Side-chain swaps in a nanobody designed against a carboxymuconolactone decarboxylase family protein

The target is a carboxymuconolactone decarboxylase family protein from Devosiaceae, or possibly one domain of it: MTQRMQNPAFAIANVGPALISLGQALGAARTGNIQPKLVLLTHVRTSQLNGCSYCVSFHSREARKAGETEDRLYAVAAFRHSSLFSPAEKVALELTEAVTVVGSGEMVSDALWAEAGRYFTQEELAALLLEIATTNLWNRLNAATRQQFHLKAAAAAA

The starting nanobody, numbered sequentially along its chain, is: EVQLVESGGGLVQPGGSLRLSCTASGMTGFILDMGWYRQAPGNQRELAATISLLGFTYYADSVKGRFTISRDKNTVYLQMNSLKPEDTAVYYCHLATYDEEEGEEDYWGQGTQVTVSS

Predicted starting complex, target first:
């Protein structure tokens, strides 16, 4: 399957740097209840939902660097009934699905919004929603253009 | 051709500070990670600090709270405060890139010496 074009983020002058700068700016908000490990879980889940294979691999590798376990990464797509995730993490993942899978109804229900407010401040919710939204941006650019991801050859596997 | 230009090393007393910088140029893809690894004599090269494309930072336990990594476009900085003799090493700038044709590639600087002694 052939890549359709250069990554659109880097095809227009100044757009790529601006998008990267937005991601870098969000780094300062990865505090309190919006720790890097939680953010990376939402990135992985967003990427799974959007079918961006490169993004799933990239964010999973970043999550492992931040201390995430394989068991939790294996389970994140089915988080609702897993004992591996805290209530706050489940709410963040519910928000991830609500913001990523656009349907015909209201994106985030009043019930979900109220539940999110029990675990996150307004500033933390702003950070979380921006993390999800920007990941969707990257995912959709990559998926729409069939961006190919070539991993370095692993050491010859035994 | 990818080039990494390092600066900022030197000799400093315990408790002192140094700021390393590394500017990358000549990439055909985009930068995934920039960072610093260090190697003391007789030891393996080990991570000191790295910063990802999306601003996630990672530090070795031995430098947490004392070192701060930051990035401005294609330049990465390492602010090293409260330096200890154990921080003495050659510090290598590291660049991880992704290129459409080459995939993921790693590039290393020539290294800059940091020496912490009285």

All structures here, and all changes in binding, are a model's predictions rather than measurements.

The first design makes the swap L54T in the binder's CDR2, and computed binding goes down. T54 keeps the backbone hydrogen bond that leucine makes to the target's R30 and also rests against G23. Nearby, however, the binder's S52 loses its backbone hydrogen bond to the target's Q24, and its Y58 loses a hydrogen bond to the target's E62. A small polar side chain may seat the loop less well. The starting sequence remains the incumbent, the best design so far.

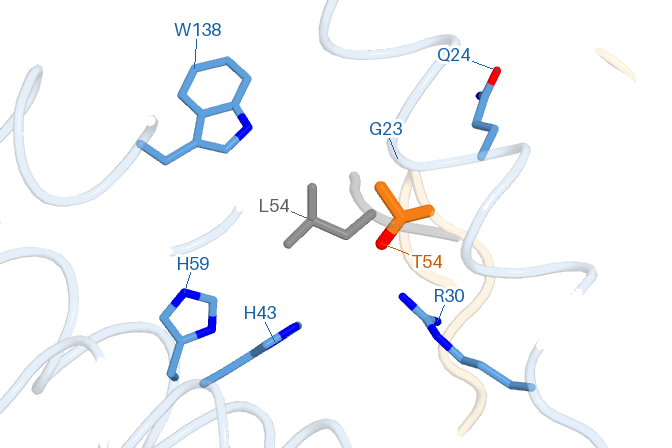
L54T is shown with the target's G23, R30, H59 and W138, with the old side chain in gray, the new one in orange and target residues in blue. Here and below, any dashes link polar atoms that lie close in one sampled model; the discussion ignores those that don't recur across predictions.

The next design, F30I/G55F/E105Q/D106E, scores above the incumbent in predicted binding. In CDR2, G55 only grazes the target, whereas F55 lays a ring against the helical residues I20, G23 and Q24. In CDR3, E106 forms a salt bridge with the target's K152, which the shorter aspartate hardly reaches. I30 in CDR1 keeps the contact with the target's F10, and Q105 stays peripheral. The binder's S52 and L53 give up their backbone hydrogen bonds to Q24, while S52 gains a hydrogen bond to E62. The new ring and the salt bridge are both plausible sources of the gain, but neither is isolated. All four swaps are carried forward.

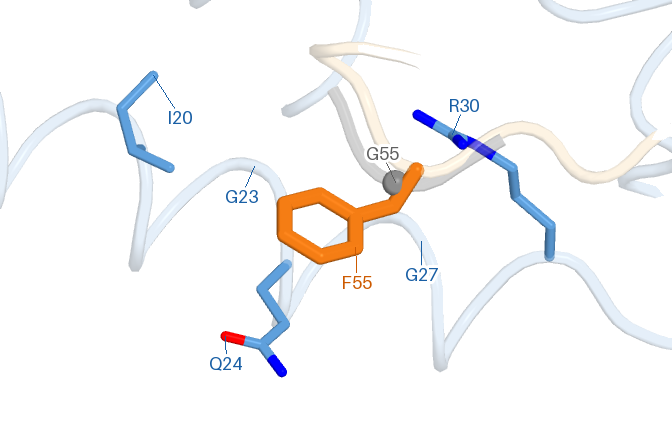
G55F is shown with the target's I20, G23, Q24, G27 and R30.

G103R, in CDR3, is expected to hurt binding. The glycine only brushes the target's H150, while the arginine lies against it and forms a hydrogen bond. The neighboring binder residue E104, however, loses its salt bridge with the target's R61 and its packing against Y54. The added contact seems to cost more than it brings, and G103 is retained.

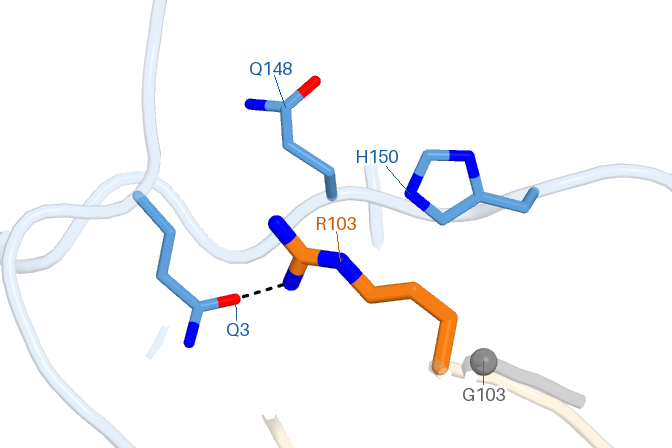
G103R is shown with the target's Q3, Q148 and H150.

D33N, in CDR1, leaves computed binding about level. The aspartate forms a salt bridge with the target's K65 but also sits near the like charge of E62. Neutral asparagine removes both the attraction and the repulsion, and it hydrogen-bonds to E62 as the binder's S52 ceases to. These effects appear to cancel, and the incumbent keeps D33.

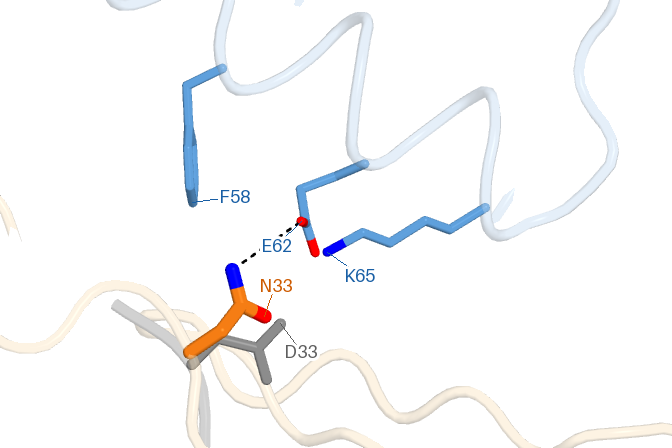
D33N is shown with the target's F58, E62 and K65.

With Y58D, in CDR2, computed binding falls sharply. The tyrosine covers the target's E62, K65 and A66 and hydrogen-bonds to E62, including its backbone. Aspartate makes only glancing contact with K65, and the binder shifts on the target, with its F55 leaving I20. A short acid probably cannot replace the broad face of a ring on this helix, and it brings negative charge toward E62. The swap is dropped.

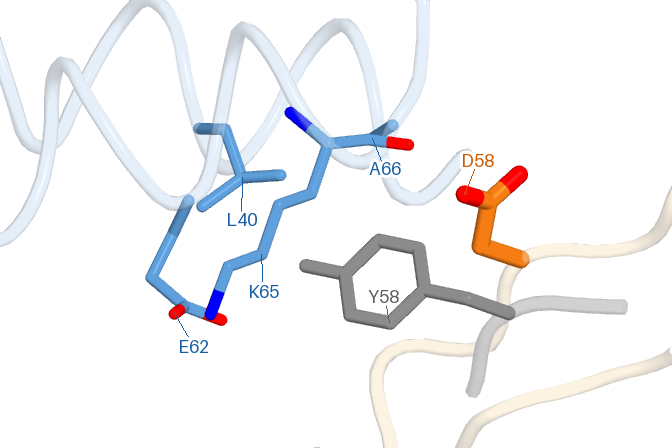
Y58D is shown with the target's L40, E62, K65 and A66.

L53Q/F55L/F56Y/E101I is far less likely to bind, by the model, which cannot place it reliably on the target. In the incumbent, L53 touches the target's I20, F55 covers I20, G23 and Q24, and F56 sits among R30, P36, V39, L40 and H43. E101 is marginal to the interface. The CDR2 swaps add polarity or remove a ring at these largely nonpolar contacts, which may explain the loss, though the blame cannot be divided. None is kept.

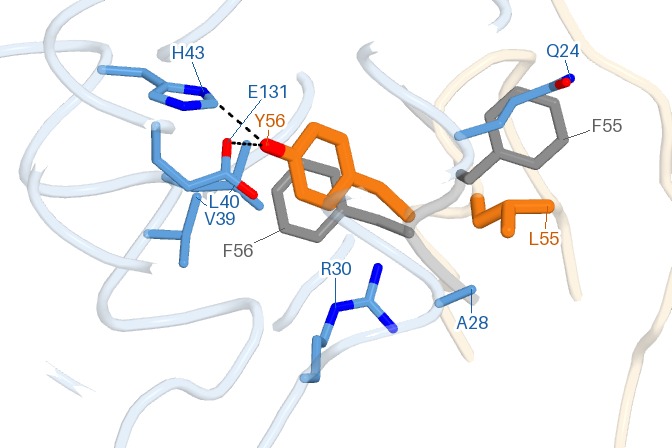
F56Y and F55L are shown with the target's Q24, R30, V39, L40 and H43.

I30P/L32K/L54I/Y58L also scores far below the incumbent in predicted binding. No dependable complex emerges, so only the old contacts can guide an explanation. In CDR1, proline constrains the backbone where I30 meets the target's F10, and lysine puts a charge where L32 meets the target's F58. In CDR2, isoleucine adds branching close to the backbone that bonds to R30, and leucine removes the ring over E62, K65 and A66. Any of these could contribute, and all are discarded.

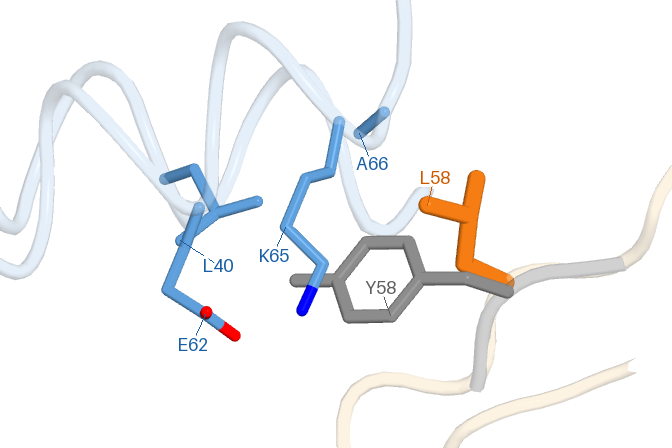
Y58L is shown laid onto the earlier design's pose, with the target's L40, E62, K65 and A66.

For L54F/Y58F, computed binding goes up. F54 keeps the backbone hydrogen bond to the target's R30 and reaches an aromatic cluster, the target's F58, H59 and W138, that leucine does not engage. The binder's own F58 loses the tyrosine's hydrogen bonds to E62 but still covers E62, K65 and A66, which suggests that the ring matters more than the hydroxyl. The binder's D33 is also no longer close to E62. The aromatic packing is an attractive explanation, although the swaps act together, and this design becomes the incumbent.

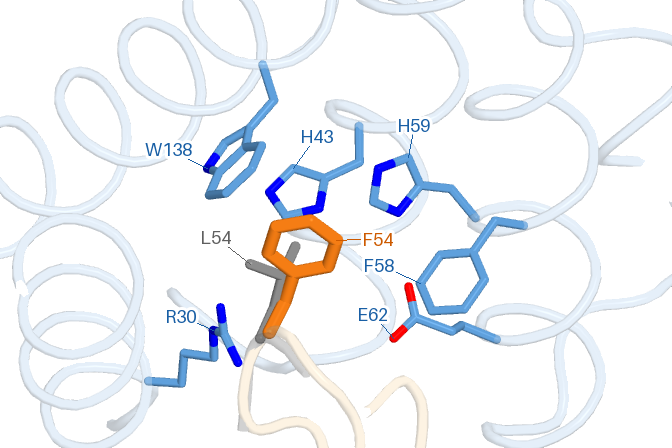
L54F is shown with the target's R30, F58, H59 and W138.

S52D/L53P/F58S/Y98K is expected to hurt binding severely, and the model finds no convincing placement for it. Aspartate puts an acid where S52 hydrogen-bonds to the target's E62, proline replaces the leucine touching I20, and serine strips the ring from binder position 58. In CDR3, lysine replaces a tyrosine that lies against the target's Y54 and F149 and hydrogen-bonds to the backbone of Q148 and H150. With both loops disturbed, no single cause can be assigned, and the incumbent stands.

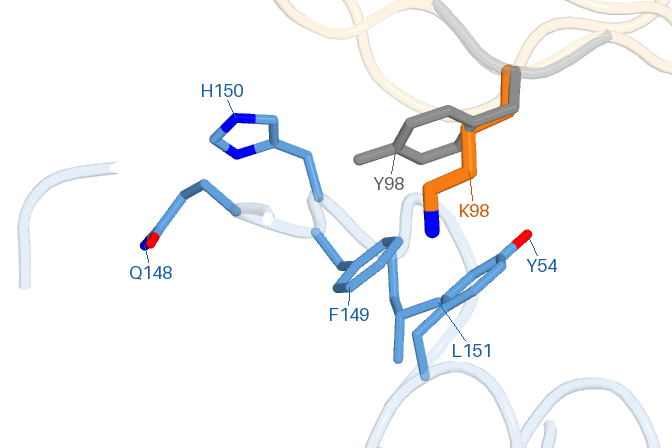
Y98K is shown laid onto the earlier design's pose, with the target's Y54, Q148, F149 and H150.

Computed binding drops steeply for L53D/F54V/F58V/G103S, again without a trustworthy complex. The valines are probably too short to replace the binder's rings, one at the target's aromatic cluster and the other over E62, K65 and A66. Aspartate brings a charge to the contact with the target's I20, while G103S alters a position with little direct contact. These effects cannot be separated, and the design is set aside.

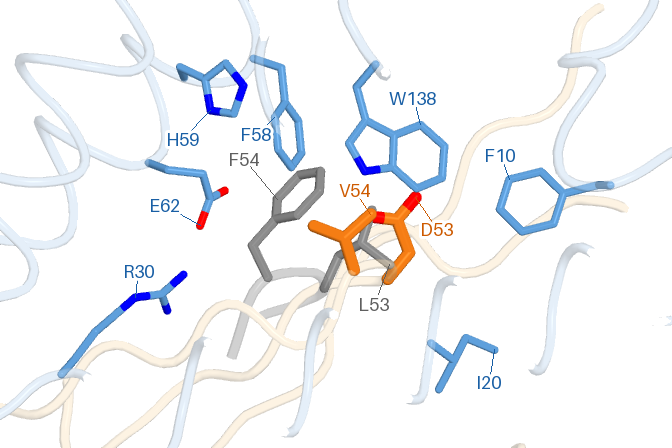
F54V and L53D are shown with the target's I20, R30, F58, H59 and W138.

E104G alone makes the nanobody much less likely to bind, by the model. This CDR3 glutamate forms a salt bridge with the target's R61, lies against and hydrogen-bonds to Y54, and pairs its backbone with that of H150. Glycine keeps none of this and merely skims K152, and the binder's E100 also loses a backbone hydrogen bond to H150. The glutamate thus appears to anchor the loop, which glycine may also make more flexible. E104 stays.

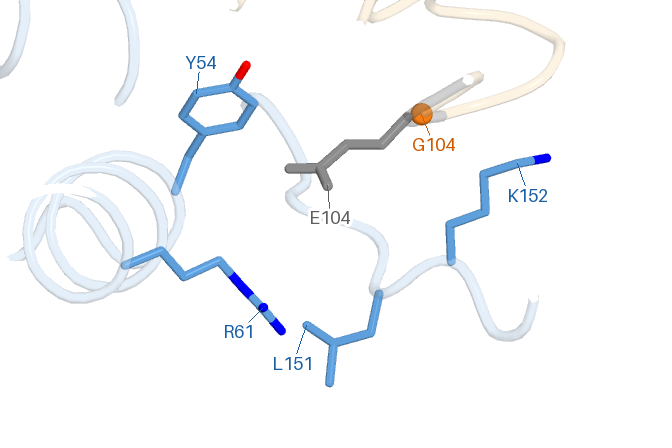
E104G is shown with the target's Y54, R61, L151 and K152.

L53E scores far below the incumbent in predicted binding. The leucine's contact with the target's I20 looks modest, yet this one swap leaves the model unable to settle on a complex. A likely reason is the cost of taking a carboxylate out of water and setting it against a nonpolar surface. The leucine is retained.

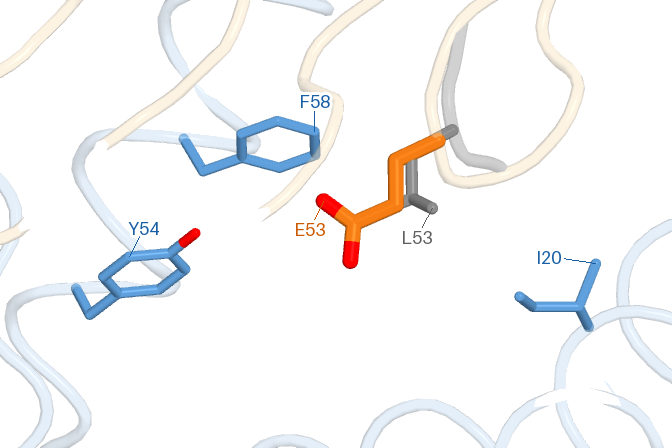
L53E is shown with the target's I20, Y54 and F58.

F54A/F56L is expected to hurt binding greatly. A54 loses the aromatic cluster and the backbone hydrogen bond to the target's R30. L56 still meets the target's R30, P36 and L40, but no longer V39 or H43. Between them, the binder's F55 loses its hold on I20 and its own backbone bond to R30. The smaller side chains seem to leave both sites underfilled, so nonpolar character alone is probably not enough. Neither swap is kept.

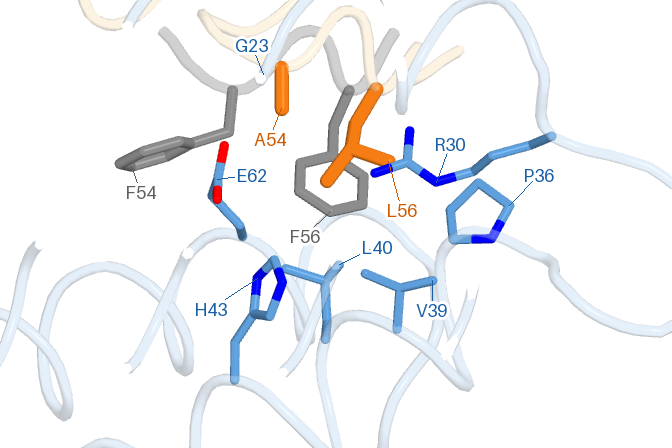
F56L and F54A are shown with the target's G23, R30, P36, V39, L40 and H43.

With F56R, computed binding goes down. Arginine finds a salt bridge with the target's E131 but gives up the ring's packing among R30, P36, V39, L40 and H43. The binder's F54 also loses the target's F58 and its bond to R30, picking up I20. The new charge pair apparently does not repay the lost packing, and F56 remains.

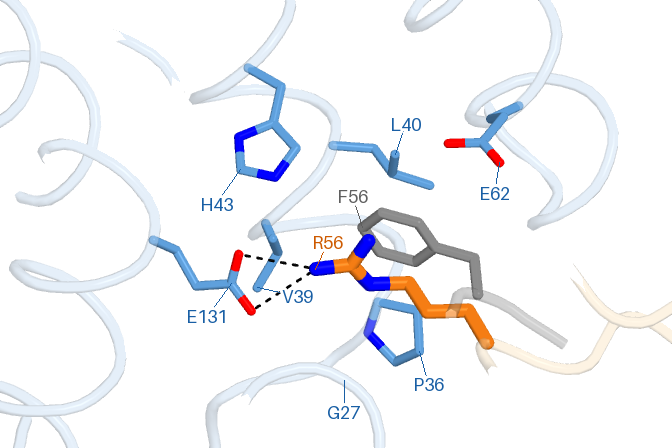
F56R is shown with the target's P36, V39, L40, H43 and E131.

L32F/S52N/F56W/E101S is less likely to bind than the incumbent, by the model. F32 still touches the target's F58, N52 still hydrogen-bonds to E62, and S101 stays peripheral. W56, however, lies against the target's G27, Q35, P36 and V39, away from L40 and H43. The binder shifts, and its F54 loses the target's F58, H59 and R30. Tryptophan may be too large for the site, although the other swaps could contribute. The incumbent is unchanged.

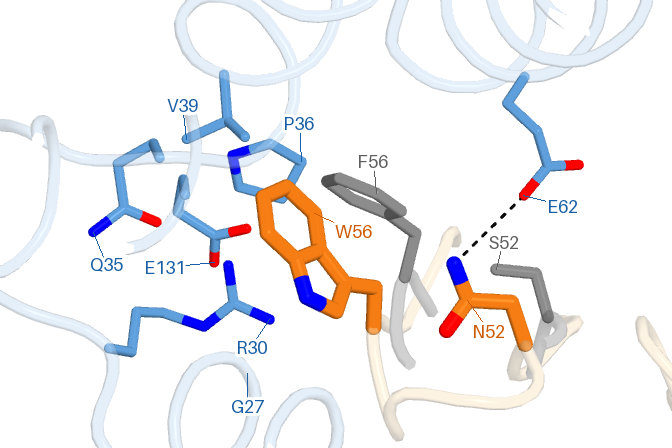
F56W and S52N are shown with the target's G27, Q35, P36, V39 and E62.

L32F/E100P brings a large fall in computed binding. F32 preserves the contact with the target's F58, so the visible change is in CDR3. There E100 hydrogen-bonds to the target's Q3 and the backbone of N7, and through its own backbone to H150. Proline, with neither a carboxylate nor a backbone NH, loses these bonds, and the binder's Y98 and E104 lose their packing against the target's Y54. The proline is the likelier cause, though it is not tested alone, and both swaps are dropped.

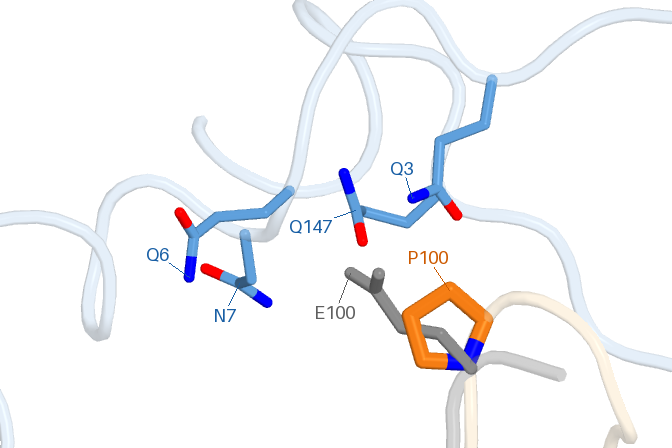
E100P is shown with the target's Q3, Q6, N7 and Q147.

L53V/F58Y scores about even with the incumbent in predicted binding. V53 touches the target's F58 in place of I20, so that contact stays nonpolar. The binder's Y58 regains its hydrogen bonds to E62, but D33 is again near that acid, and CDR3 loses hydrogen bonds to the backbone of the target's N7 and H150. Either ring seems acceptable at binder position 58. With no net gain, the incumbent is kept.

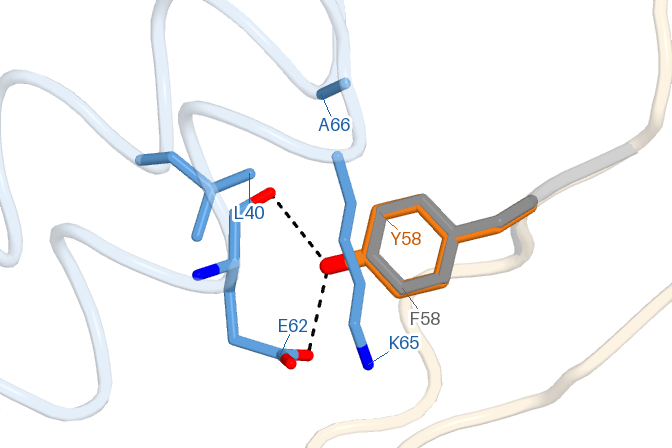
F58Y is shown with the target's L40, E62, K65 and A66.

A96L, at the base of CDR3, is expected to help binding. Neither alanine nor leucine makes a steady contact with the target, so the contacts do not explain the gain. The larger side chain might support the loop from within the nanobody, but this is conjecture. The swap is carried forward.

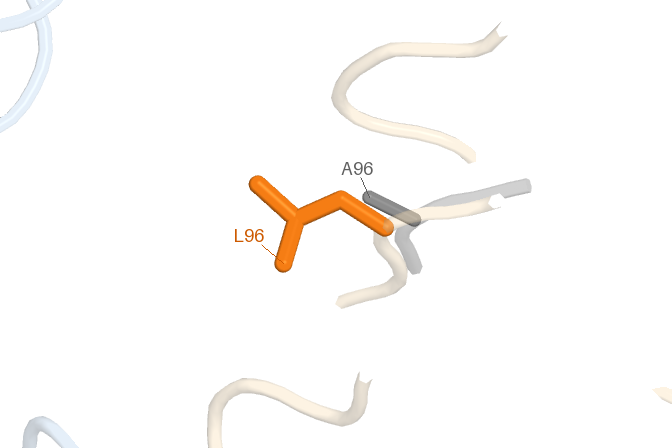
A96L is shown with no target residue close enough to be drawn.

This design is the best overall. It carries F30I/L54F/G55F/Y58F/A96L/E105Q/D106E, has a confidently modelled interface, and scores far above the starting nanobody in predicted binding.

Its sequence is: EVQLVESGGGLVQPGGSLRLSCTASGMTGIILDMGWYRQAPGNQRELAATISLFFFTFYADSVKGRFTISRDKNTVYLQMNSLKPEDTAVYYCHLLTYDEEEGEQEYWGQGTQVTVSS

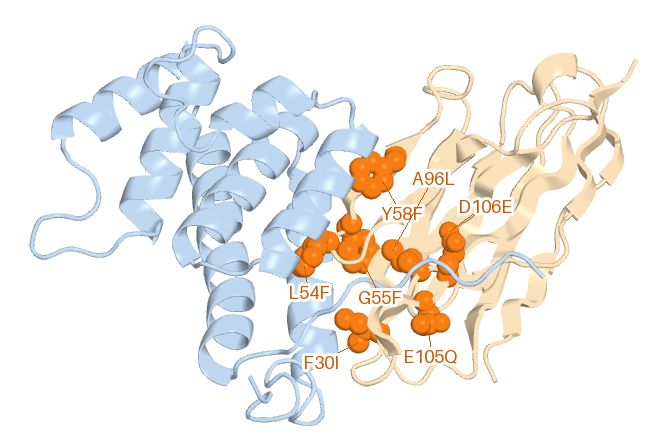
The whole final complex is shown with the target in pale blue, the binder in pale orange and the side chains that differ from the start as orange spheres.

For this target, the predictions favor a CDR2 rich in aromatic rings. Phenylalanine suits binder position 54 against the target's F58, H59 and W138, position 55 against I20, G23 and Q24, and position 56 among R30, P36, V39, L40 and H43. Binder position 58 takes phenylalanine or tyrosine over the target's E62, K65 and A66, and position 53 takes a nonpolar side chain such as leucine or valine.

In CDR3, the predictions favor glutamate at 104, facing the target's R61 and Y54, along with glycine at 103 and leucine at 96. They also support keeping Y98 and E100, which hold the target's Q148 to H150 loop and its N-terminal stretch, although these are changed only alongside other swaps. In CDR1, the best design keeps nonpolar residues at 30 and 32, and either aspartate or asparagine serves at 33. The changes to avoid, by the model, are acids at 53 or 58, smaller side chains in place of the CDR2 rings, arginine or probably tryptophan at 56, and new contacts gained at the expense of those made by F54 or E104.